Engineer: The target is orotate phosphoribosyltransferase from Cyanophyceae.

Target sequence: MQASGAVFNYYVDLRQIISDPNLFHRVLHSYGALLEGLDFDRIAGIPYGSLPTATGLSLALHKPLIYPRKEVKAHGARRLIEGDFNDGDRVVVVDDILITGGSVLEGISKLESSGLVVEDVVVFIDHGGQRDRRARERLQGAGYRVHAVLDIETITRTLVAAGRLTAEQAAVLA

Starting minibinder: SGLTAEQMLRMAIELYNDEGLPDLANSTAEKLEEAEEDDDDDEDEEYYYIVFLFALAAIALLKAQQ

Modelled complex:
Amino acid sequence: MQASGAVFNYYVDLRQIISDPNLFHRVLHSYGALLEGLDFDRIAGIPYGSLPTATGLSLALHKPLIYPRKEVKAHGARRLIEGDFNDGDRVVVVDDILITGGSVLEGISKLESSGLVVEDVVVFIDHGGQRDRRARERLQGAGYRVHAVLDIETITRTLVAAGRLTAEQAAVLA
Amino acid sequence: SGLTAEQMLRMAIELYNDEGLPDLANSTAEKLEEAEEDDDDDEDEEYYYIVFLFALAAIALLKAQQ
Repeated sequence: MQASGAVFNYYVDLRQIISDPNLFHRVLHSYGALLEGLDFDRIAGIPYGSLPTATGLSLALHKPLIYPRKEVKAHGARRLIEGDFNDGDRVVVVDDILITGGSVLEGISKLESSGLVVEDVVVFIDHGGQRDRRARERLQGAGYRVHAVLDIETITRTLVAAGRLTAEQAAVLA
Repeated sequence: SGLTAEQMLRMAIELYNDEGLPDLANSTAEKLEEAEEDDDDDEDEEYYYIVFLFALAAIALLKAQQ
């Protein structure tokens, strides 16, 4: 149970949410709002938790979908990436939650070593938020813009205002 | 710090039910039953925290859009 697989421990259950099409559509819309105005050729989902979301965004925005493989086969010229692309294509990377940034950076490394250009990363939740900016700064320091639909402070503040959390519960979480 | 997996999952179930999302509440209840049976695996605690966080985020998103 050595936790060297932190990426796998945060392989998340957006899969629950995708089983409610109305909620899933709202989630996709919120990502789409962040992607509006960005100039890019393709969407890459970080496997595996974000792949349904990346698929939905690909269809909604009419942008081709690719993803970096989790395991690499020993054949073919494009072993690191599933899907078609051209050298120099600009790719927006989609993931579900930003905790350490490790899984995102691993996926980006595969994309860039394959000749793709990554400038933007979009996530549903920035878990560190304002209190812990290390993951965001890690990605930004490596040259990537980070976009998040929600951060932990926004989540808790919204739920307190809606009467769904007490201020004490929010303080424990944020 | 202060919330157990059981507490987090019960909160998520309540949030989903209050928002009229009974299928997600039921799916979360299945995870609660698993958490009560699987007390020897600390990786499960991180998993259940993430389940809870996505429930909070989903409900926050819905409230912000209303």

All structures and outcomes here are computed, and none comes from a binding experiment.

What does Met11Ile + Lys63Ile do?

Analyst: Predicted affinity is higher, and this candidate becomes the current lead. Binder position 11, in the first helix, keeps touching target Gln169. In the third helix, Lys63 holds its positive charge near the target's positive Arg164, whereas Ile63 rests against Thr158, Ala162 and Arg164. Removing that repulsion plausibly helps, even as contacts with target Asp13 disappear, though neither mutation is tested alone.

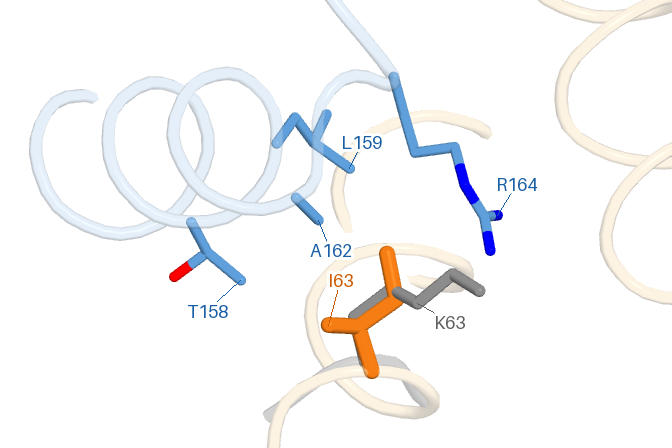
Lys63Ile near target Thr158, Leu159, Ala162 and Arg164, with the old side chain gray, the new one orange and target residues blue. Here and below, any dashes link polar atoms that lie close in one sampled model; the discussion ignores those that don't recur across predictions.

Engineer: How does Leu15Ile + Leu24Met compare with the current lead?

Analyst: It is a far poorer predicted binder. Position 15 still touches target Arg164. In the binder's second helix, Met24 keeps target Gln16 but trades Asp20 for Ile17 and Leu23. Those hydrophobic contacts look reasonable and don't explain the drop.

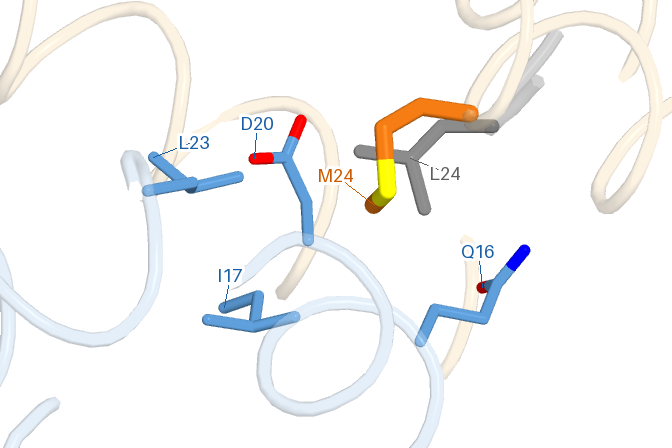
Leu24Met with target Gln16, Ile17, Asp20 and Leu23.

Engineer: And Glu43Asp + Phe52Gly, both in the third helix?

Analyst: Predicted affinity is essentially unchanged, so the current lead stays. Asp43 only grazes target Met1, where glutamate has no lasting contact. Gly52 gives up the ring's contact with target Leu173, but binder Leu3 and Met8 move against that residue, perhaps compensating.

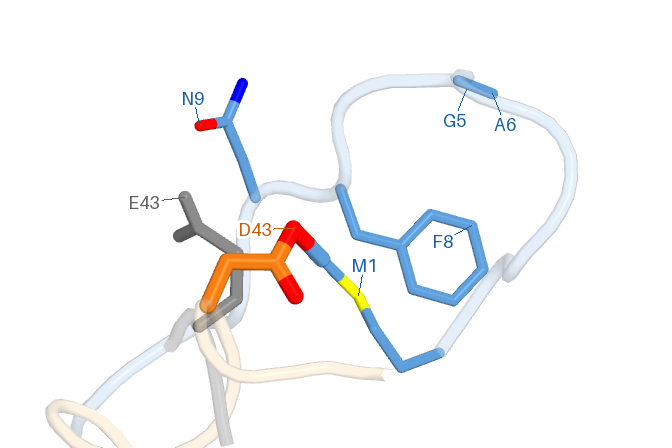
Glu43Asp with target Met1, Phe8 and Asn9.

Engineer: What about Tyr16Ile + Ala60Phe?

Analyst: The calculation strongly disfavors it, and gives no reliable bound arrangement. In the current lead, binder Tyr16 only brushes target Gln16, while Ala60 nestles against target Ile155, Thr158 and Leu159. A phenyl ring may not fit there, but there are no trustworthy new contacts to confirm that.

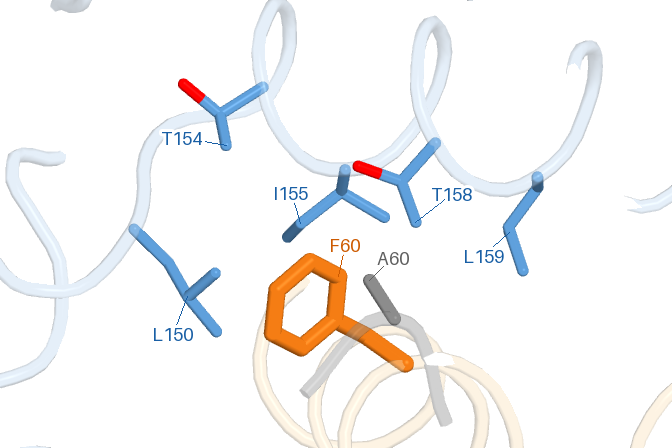
Ala60Phe with target Ile155, Thr158 and Leu159.

Engineer: Next is Leu24Trp + Ile63Ser.

Analyst: Predicted affinity is much lower. Trp24 adds target Ile17 and Leu23 to leucine's contacts with Gln16 and Asp20. Small, polar Ser63 loses target Arg164 and hardly reaches Thr158 or Ala162. Lost hydrophobic cover or crowding by the tryptophan could be responsible.

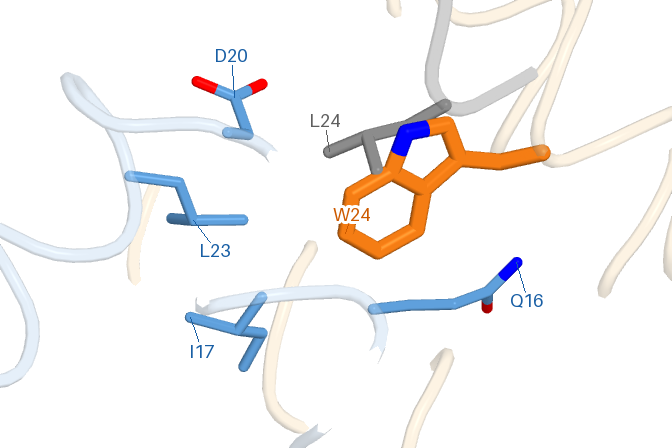
Leu24Trp with target Gln16, Ile17, Asp20 and Leu23.

Engineer: How does Leu15Met + Tyr49Trp fare?

Analyst: It is computed to be unfavorable. Met15 extends beyond target Arg164 to Leu159 and Leu165. Trp49, in the third helix, preserves the hydrogen bond to target His127 and adds Leu173. However, binder Ile11 and Leu24 leave target Gln169 and Asp20, so local gains may cost fit elsewhere.

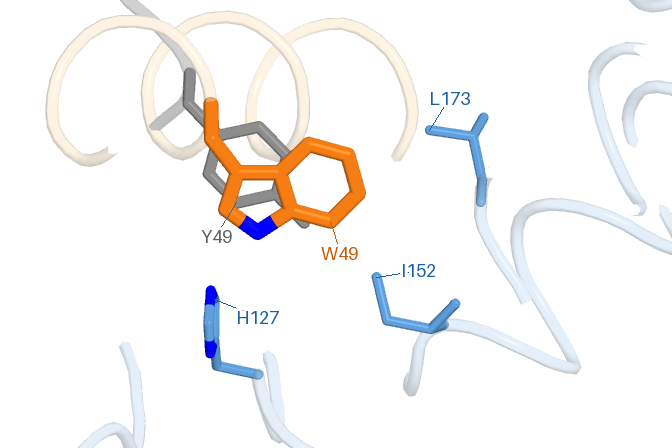
Tyr49Trp with target His127, Ile152 and Leu173.

Engineer: What happens with Glu46Arg + Val51Ala?

Analyst: The pair is predicted to destabilize the complex. Binder position 46 has no persistent target contact with either charge. Val51 skims target Gln16, and Ala51 skims Val12, Asp13 and Gln16. Such faint contacts offer no clear explanation.

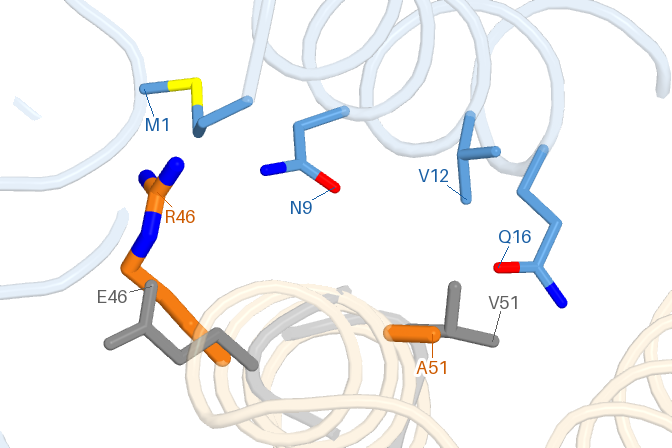
Glu46Arg + Val51Ala with target Met1, Asn9, Val12 and Gln16.

Engineer: And Tyr16Glu + Asp18Asn, in the first helix?

Analyst: This is a poorer predicted binder. Binder Tyr16 and Asp18 lightly touch target Gln16 and Arg164 respectively, and neither replacement keeps a stable contact. Neutralizing the aspartate may remove a weak attraction to the arginine.

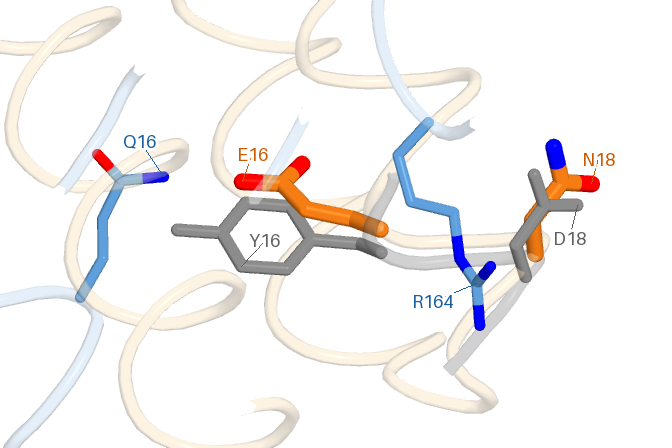
Tyr16Glu + Asp18Asn with target Gln16 and Arg164.

Engineer: What does Ile50Phe + Leu53Asp give?

Analyst: Predicted affinity falls sharply. Phe50 sits against target Tyr10, Ile97 and Ile99, with firmer contact than isoleucine makes. But where Leu53 leans on target Ile125 and His127, Asp53 scarcely reaches them. A charge facing this largely hydrophobic patch is the likelier problem, since burying it means shedding water.

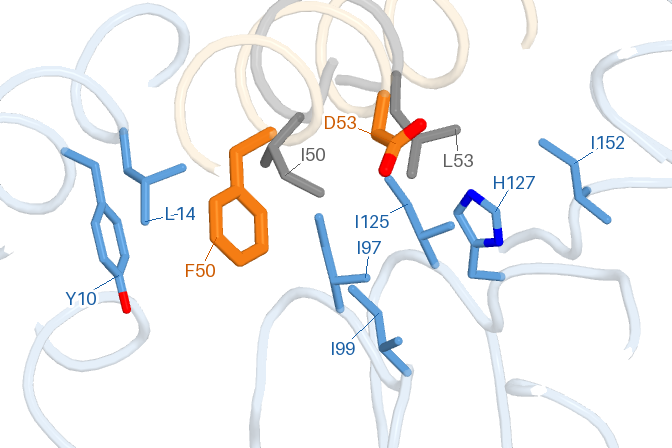
Ile50Phe + Leu53Asp with target Tyr10, Ile97, Ile99, Ile125 and His127.

Engineer: How about Glu19Asp + Ile63Met?

Analyst: The calculation disfavors it. Binder Asp19 retains glutamate's salt bridge to target Arg164. Met63 keeps target Ala162 but lets go of Thr158 and Arg164, suggesting that branched isoleucine fits this surface better than a flexible chain.

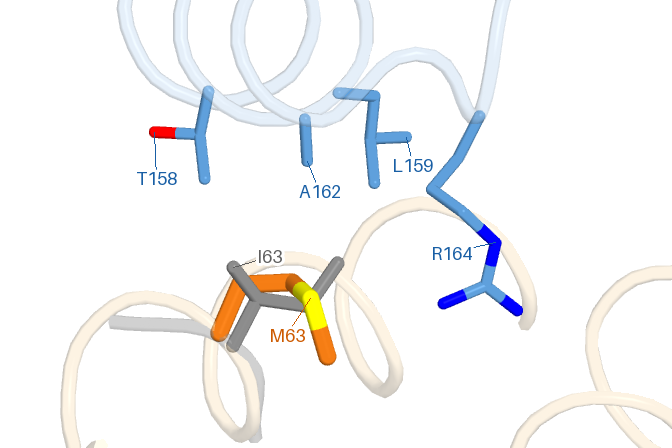
Ile63Met with target Thr158, Leu159, Ala162 and Arg164.

Engineer: And Ala58Phe + Leu62Ile?

Analyst: This is a better predicted binder and becomes the current lead. In the third helix, Ala58 reaches only target Leu23, while Phe58 also meets Gln16, Val27 and Phe124. Ile62 keeps leucine's contacts with target Leu23 and Arg26. Filling spare hydrophobic space at 58 probably outweighs the hydrogen bond lost between binder Thr28 and target Gln16.

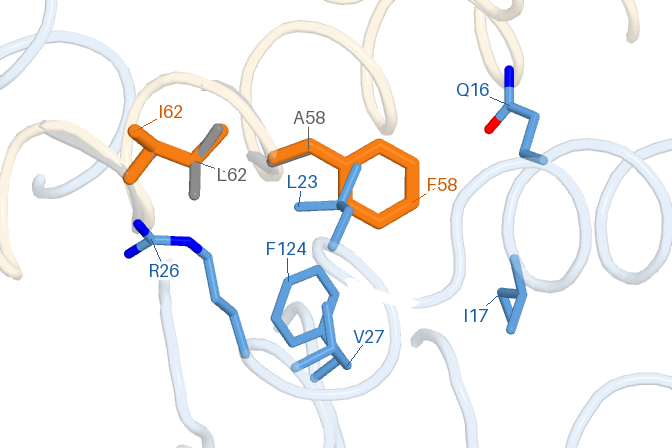
Ala58Phe + Leu62Ile with target Gln16, Leu23, Arg26, Val27 and Phe124.

Engineer: What follows from Leu56Ala + Phe58Ile?

Analyst: The calculation rates it about level with the current lead, which is retained. Ala56 loosens leucine's hold on target Leu159, Leu165 and Leu173. Ile58 loses target Gln16 and Val27, keeps Leu23 and Phe124, and adds Ile17, so an aromatic ring seems optional. New hydrogen bonds from binder Ser27 and Tyr49 may offset the losses.

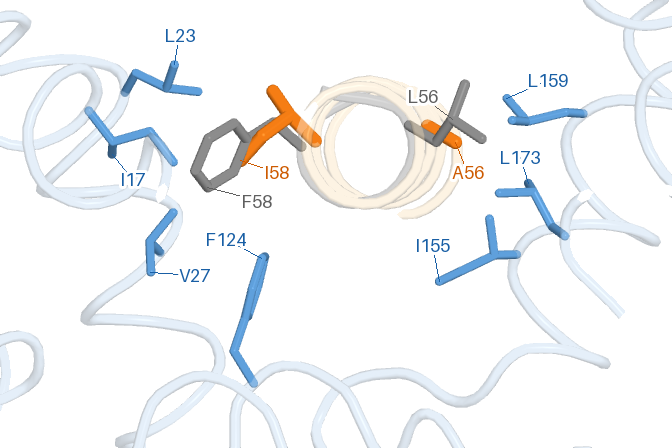
Leu56Ala + Phe58Ile with target Ile17, Leu23, Phe124, Leu159 and Leu173.

Engineer: What about Ile50Tyr + Ala64Leu?

Analyst: It is predicted to stabilize the complex, and is carried forward as the current lead. Tyr50 extends from isoleucine's partner, target Val12, to loop residues Ile97 and Ile99. Near the third helix's end, Leu64 reaches target Thr158, where alanine has no lasting contact. Both cover more surface, so either could contribute.

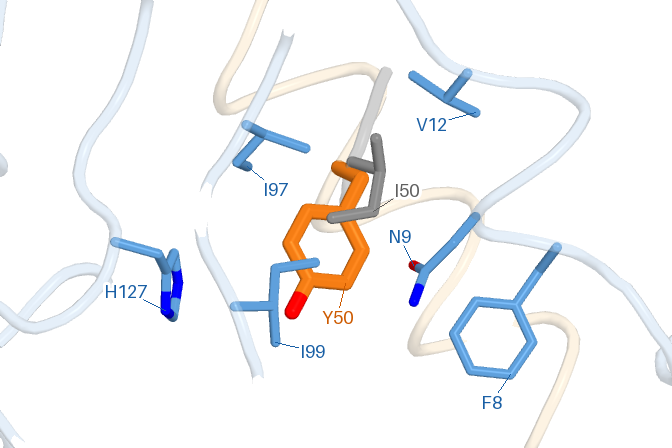
Ile50Tyr with target Val12, Ile97 and Ile99.

Engineer: How does Glu19Gln + Glu43Gln compare?

Analyst: Predicted affinity hardly moves, and the current lead stands. Binder Gln19 replaces the salt bridge to target Arg164 with a hydrogen bond, and position 43 loses a glancing contact with target Phe8. A neutral polar partner appears sufficient for that arginine.

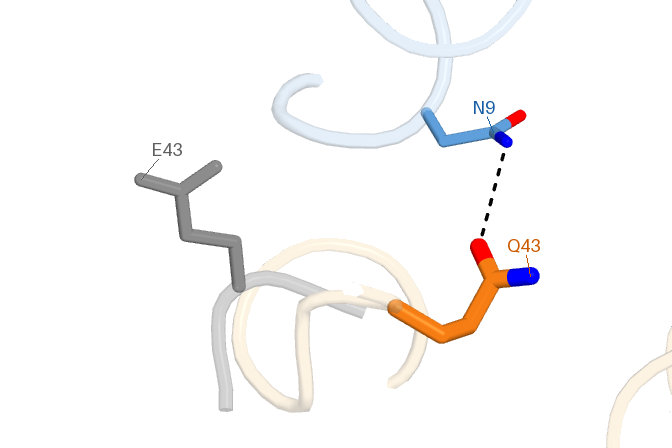
Glu43Gln with target Asn9, the old binder overlaid on the new pose.

Engineer: Next is Phe52Tyr + Ala60Arg.

Analyst: It is computed to be highly unfavorable. Tyr52 keeps target Leu173, adds Val172 and hydrogen-bonds to the Gln169 backbone. Arg60 trades target Ile155 for Leu150 and hydrogen-bonds to Thr158. Meanwhile, binder Leu53 loses target His127 and Ile62 loses Arg26. As with phenylalanine, bulk at 60 may unseat the helix.

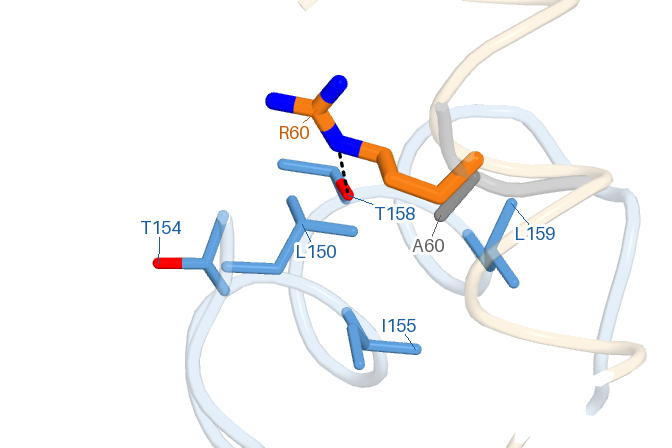
Ala60Arg with target Leu150, Ile155, Thr158 and Leu159.

Engineer: And Leu15Tyr + Tyr50Ser?

Analyst: That makes a much poorer predicted binder. Tyr15 stays against target Arg164 and adds a hydrogen bond to its backbone. Ser50 abandons target Val12, Ile97 and Ile99, touching only Tyr10. Uncovering that hydrophobic patch probably hurts, as may the loss of binder Leu3 and Ile11 contacts with target Gln169.

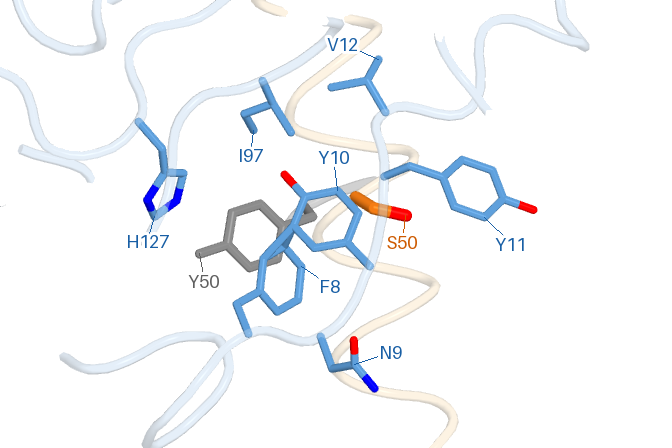
Tyr50Ser with target Tyr10, Val12 and Ile97.

Engineer: What does Ala57Val + Gln65Thr do?

Analyst: Predicted affinity is far lower. Val57 meets the same target residues as alanine: Phe124, Ile125 and Ile155. Thr65 still hydrogen-bonds to target Arg26 but loses glutamine's bond to its backbone. Binder Tyr50 and Val51 also leave target Val12, so valine's branching may shift the helix.

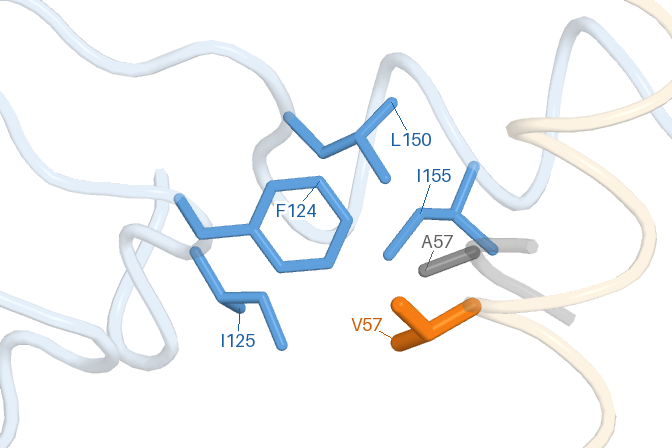
Ala57Val with target Phe124, Ile125, Leu150 and Ile155.

Engineer: How about Leu15Met + Gln65Asn?

Analyst: This pair is disfavored by the calculation. Met15 keeps target Arg164 and adds Leu165. Asn65, one carbon shorter than glutamine, loses its hold on target Arg26, as does binder Ile62. Reach seems to matter at 65, although Leu15Met also appears in an earlier disfavored candidate.

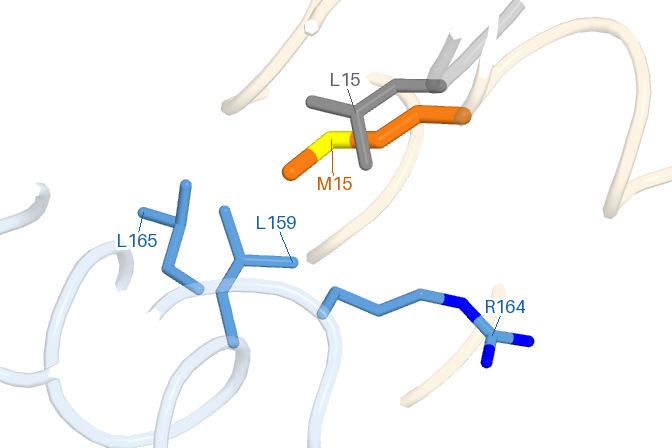
Leu15Met with target Leu159, Arg164 and Leu165.

Engineer: And Tyr50Ile + Ala57Lys?

Analyst: Predicted affinity is lower. Ile50 exchanges target Val12, Ile97 and Ile99 for His127, while binder Tyr49 loses its hydrogen bond to that histidine. Lys57 leaves target Ile125 but hydrogen-bonds to the backbone of Phe124, Val149 and Leu150. Those bonds and lysine's flexibility may explain a smaller drop than the Val57 candidate shows, so size alone is not the issue.

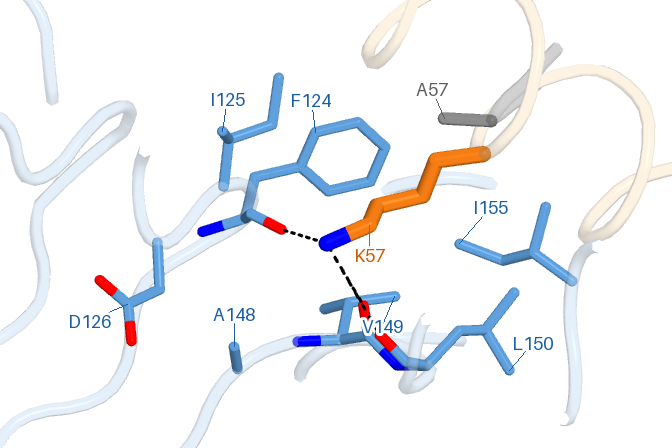
Ala57Lys with target Phe124, Ile125, Val149, Leu150 and Ile155.

Engineer: Which design comes out best overall?

Analyst: The current lead, carrying Met11Ile + Ile50Tyr + Ala58Phe + Leu62Ile + Lys63Ile + Ala64Leu. It is a far better predicted binder than the start, with a confidently modelled interface.

Final sequence: SGLTAEQMLRIAIELYNDEGLPDLANSTAEKLEEAEEDDDDDEDEEYYYYVFLFALAFIALIILQQ

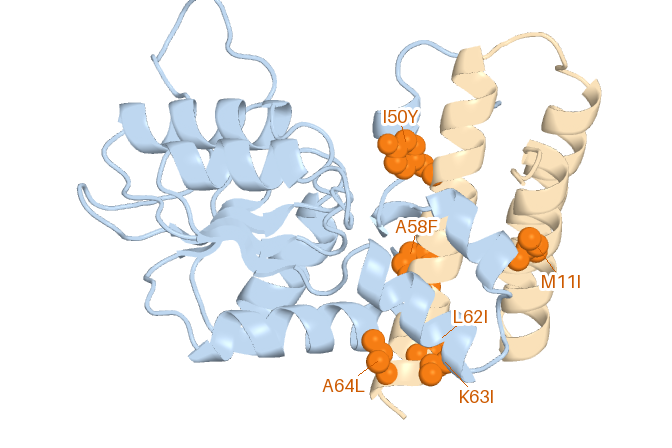
The final complex, with the target pale blue, the binder pale orange and side chains that differ from the start as orange spheres.

Engineer: What does this target want from a binder?

Analyst: The predictions favor a largely hydrophobic third helix with side chains sized to each site, though paired mutations make individual preferences inferences. They favor tyrosine at binder position 50 over target Val12, Ile97 and Ile99, leucine at 53 against Ile125, and phenylalanine or isoleucine at 58 beside Leu23 and Phe124. Isoleucine at 63 and leucine at 64 suit the surface around target Thr158, while alanine suits 57 and 60, facing Ile155. Binder Phe54 lies against target Val12, Leu14, Ile97 and Ile125, and Leu61 against Val27 and Phe124, but neither is varied.

For polar contacts, the calculation favors binder Tyr49 at target His127, Gln65 at Arg26, and glutamate or glutamine at 19 beside Arg164. It argues against charge at 53, lysine at 63, serine at 50 or 63, enlarging 57 or 60, shortening 65, and replacing Leu15 or Leu24. Extra contacts alone do not ensure higher predicted affinity, especially when the rest of the binder slips.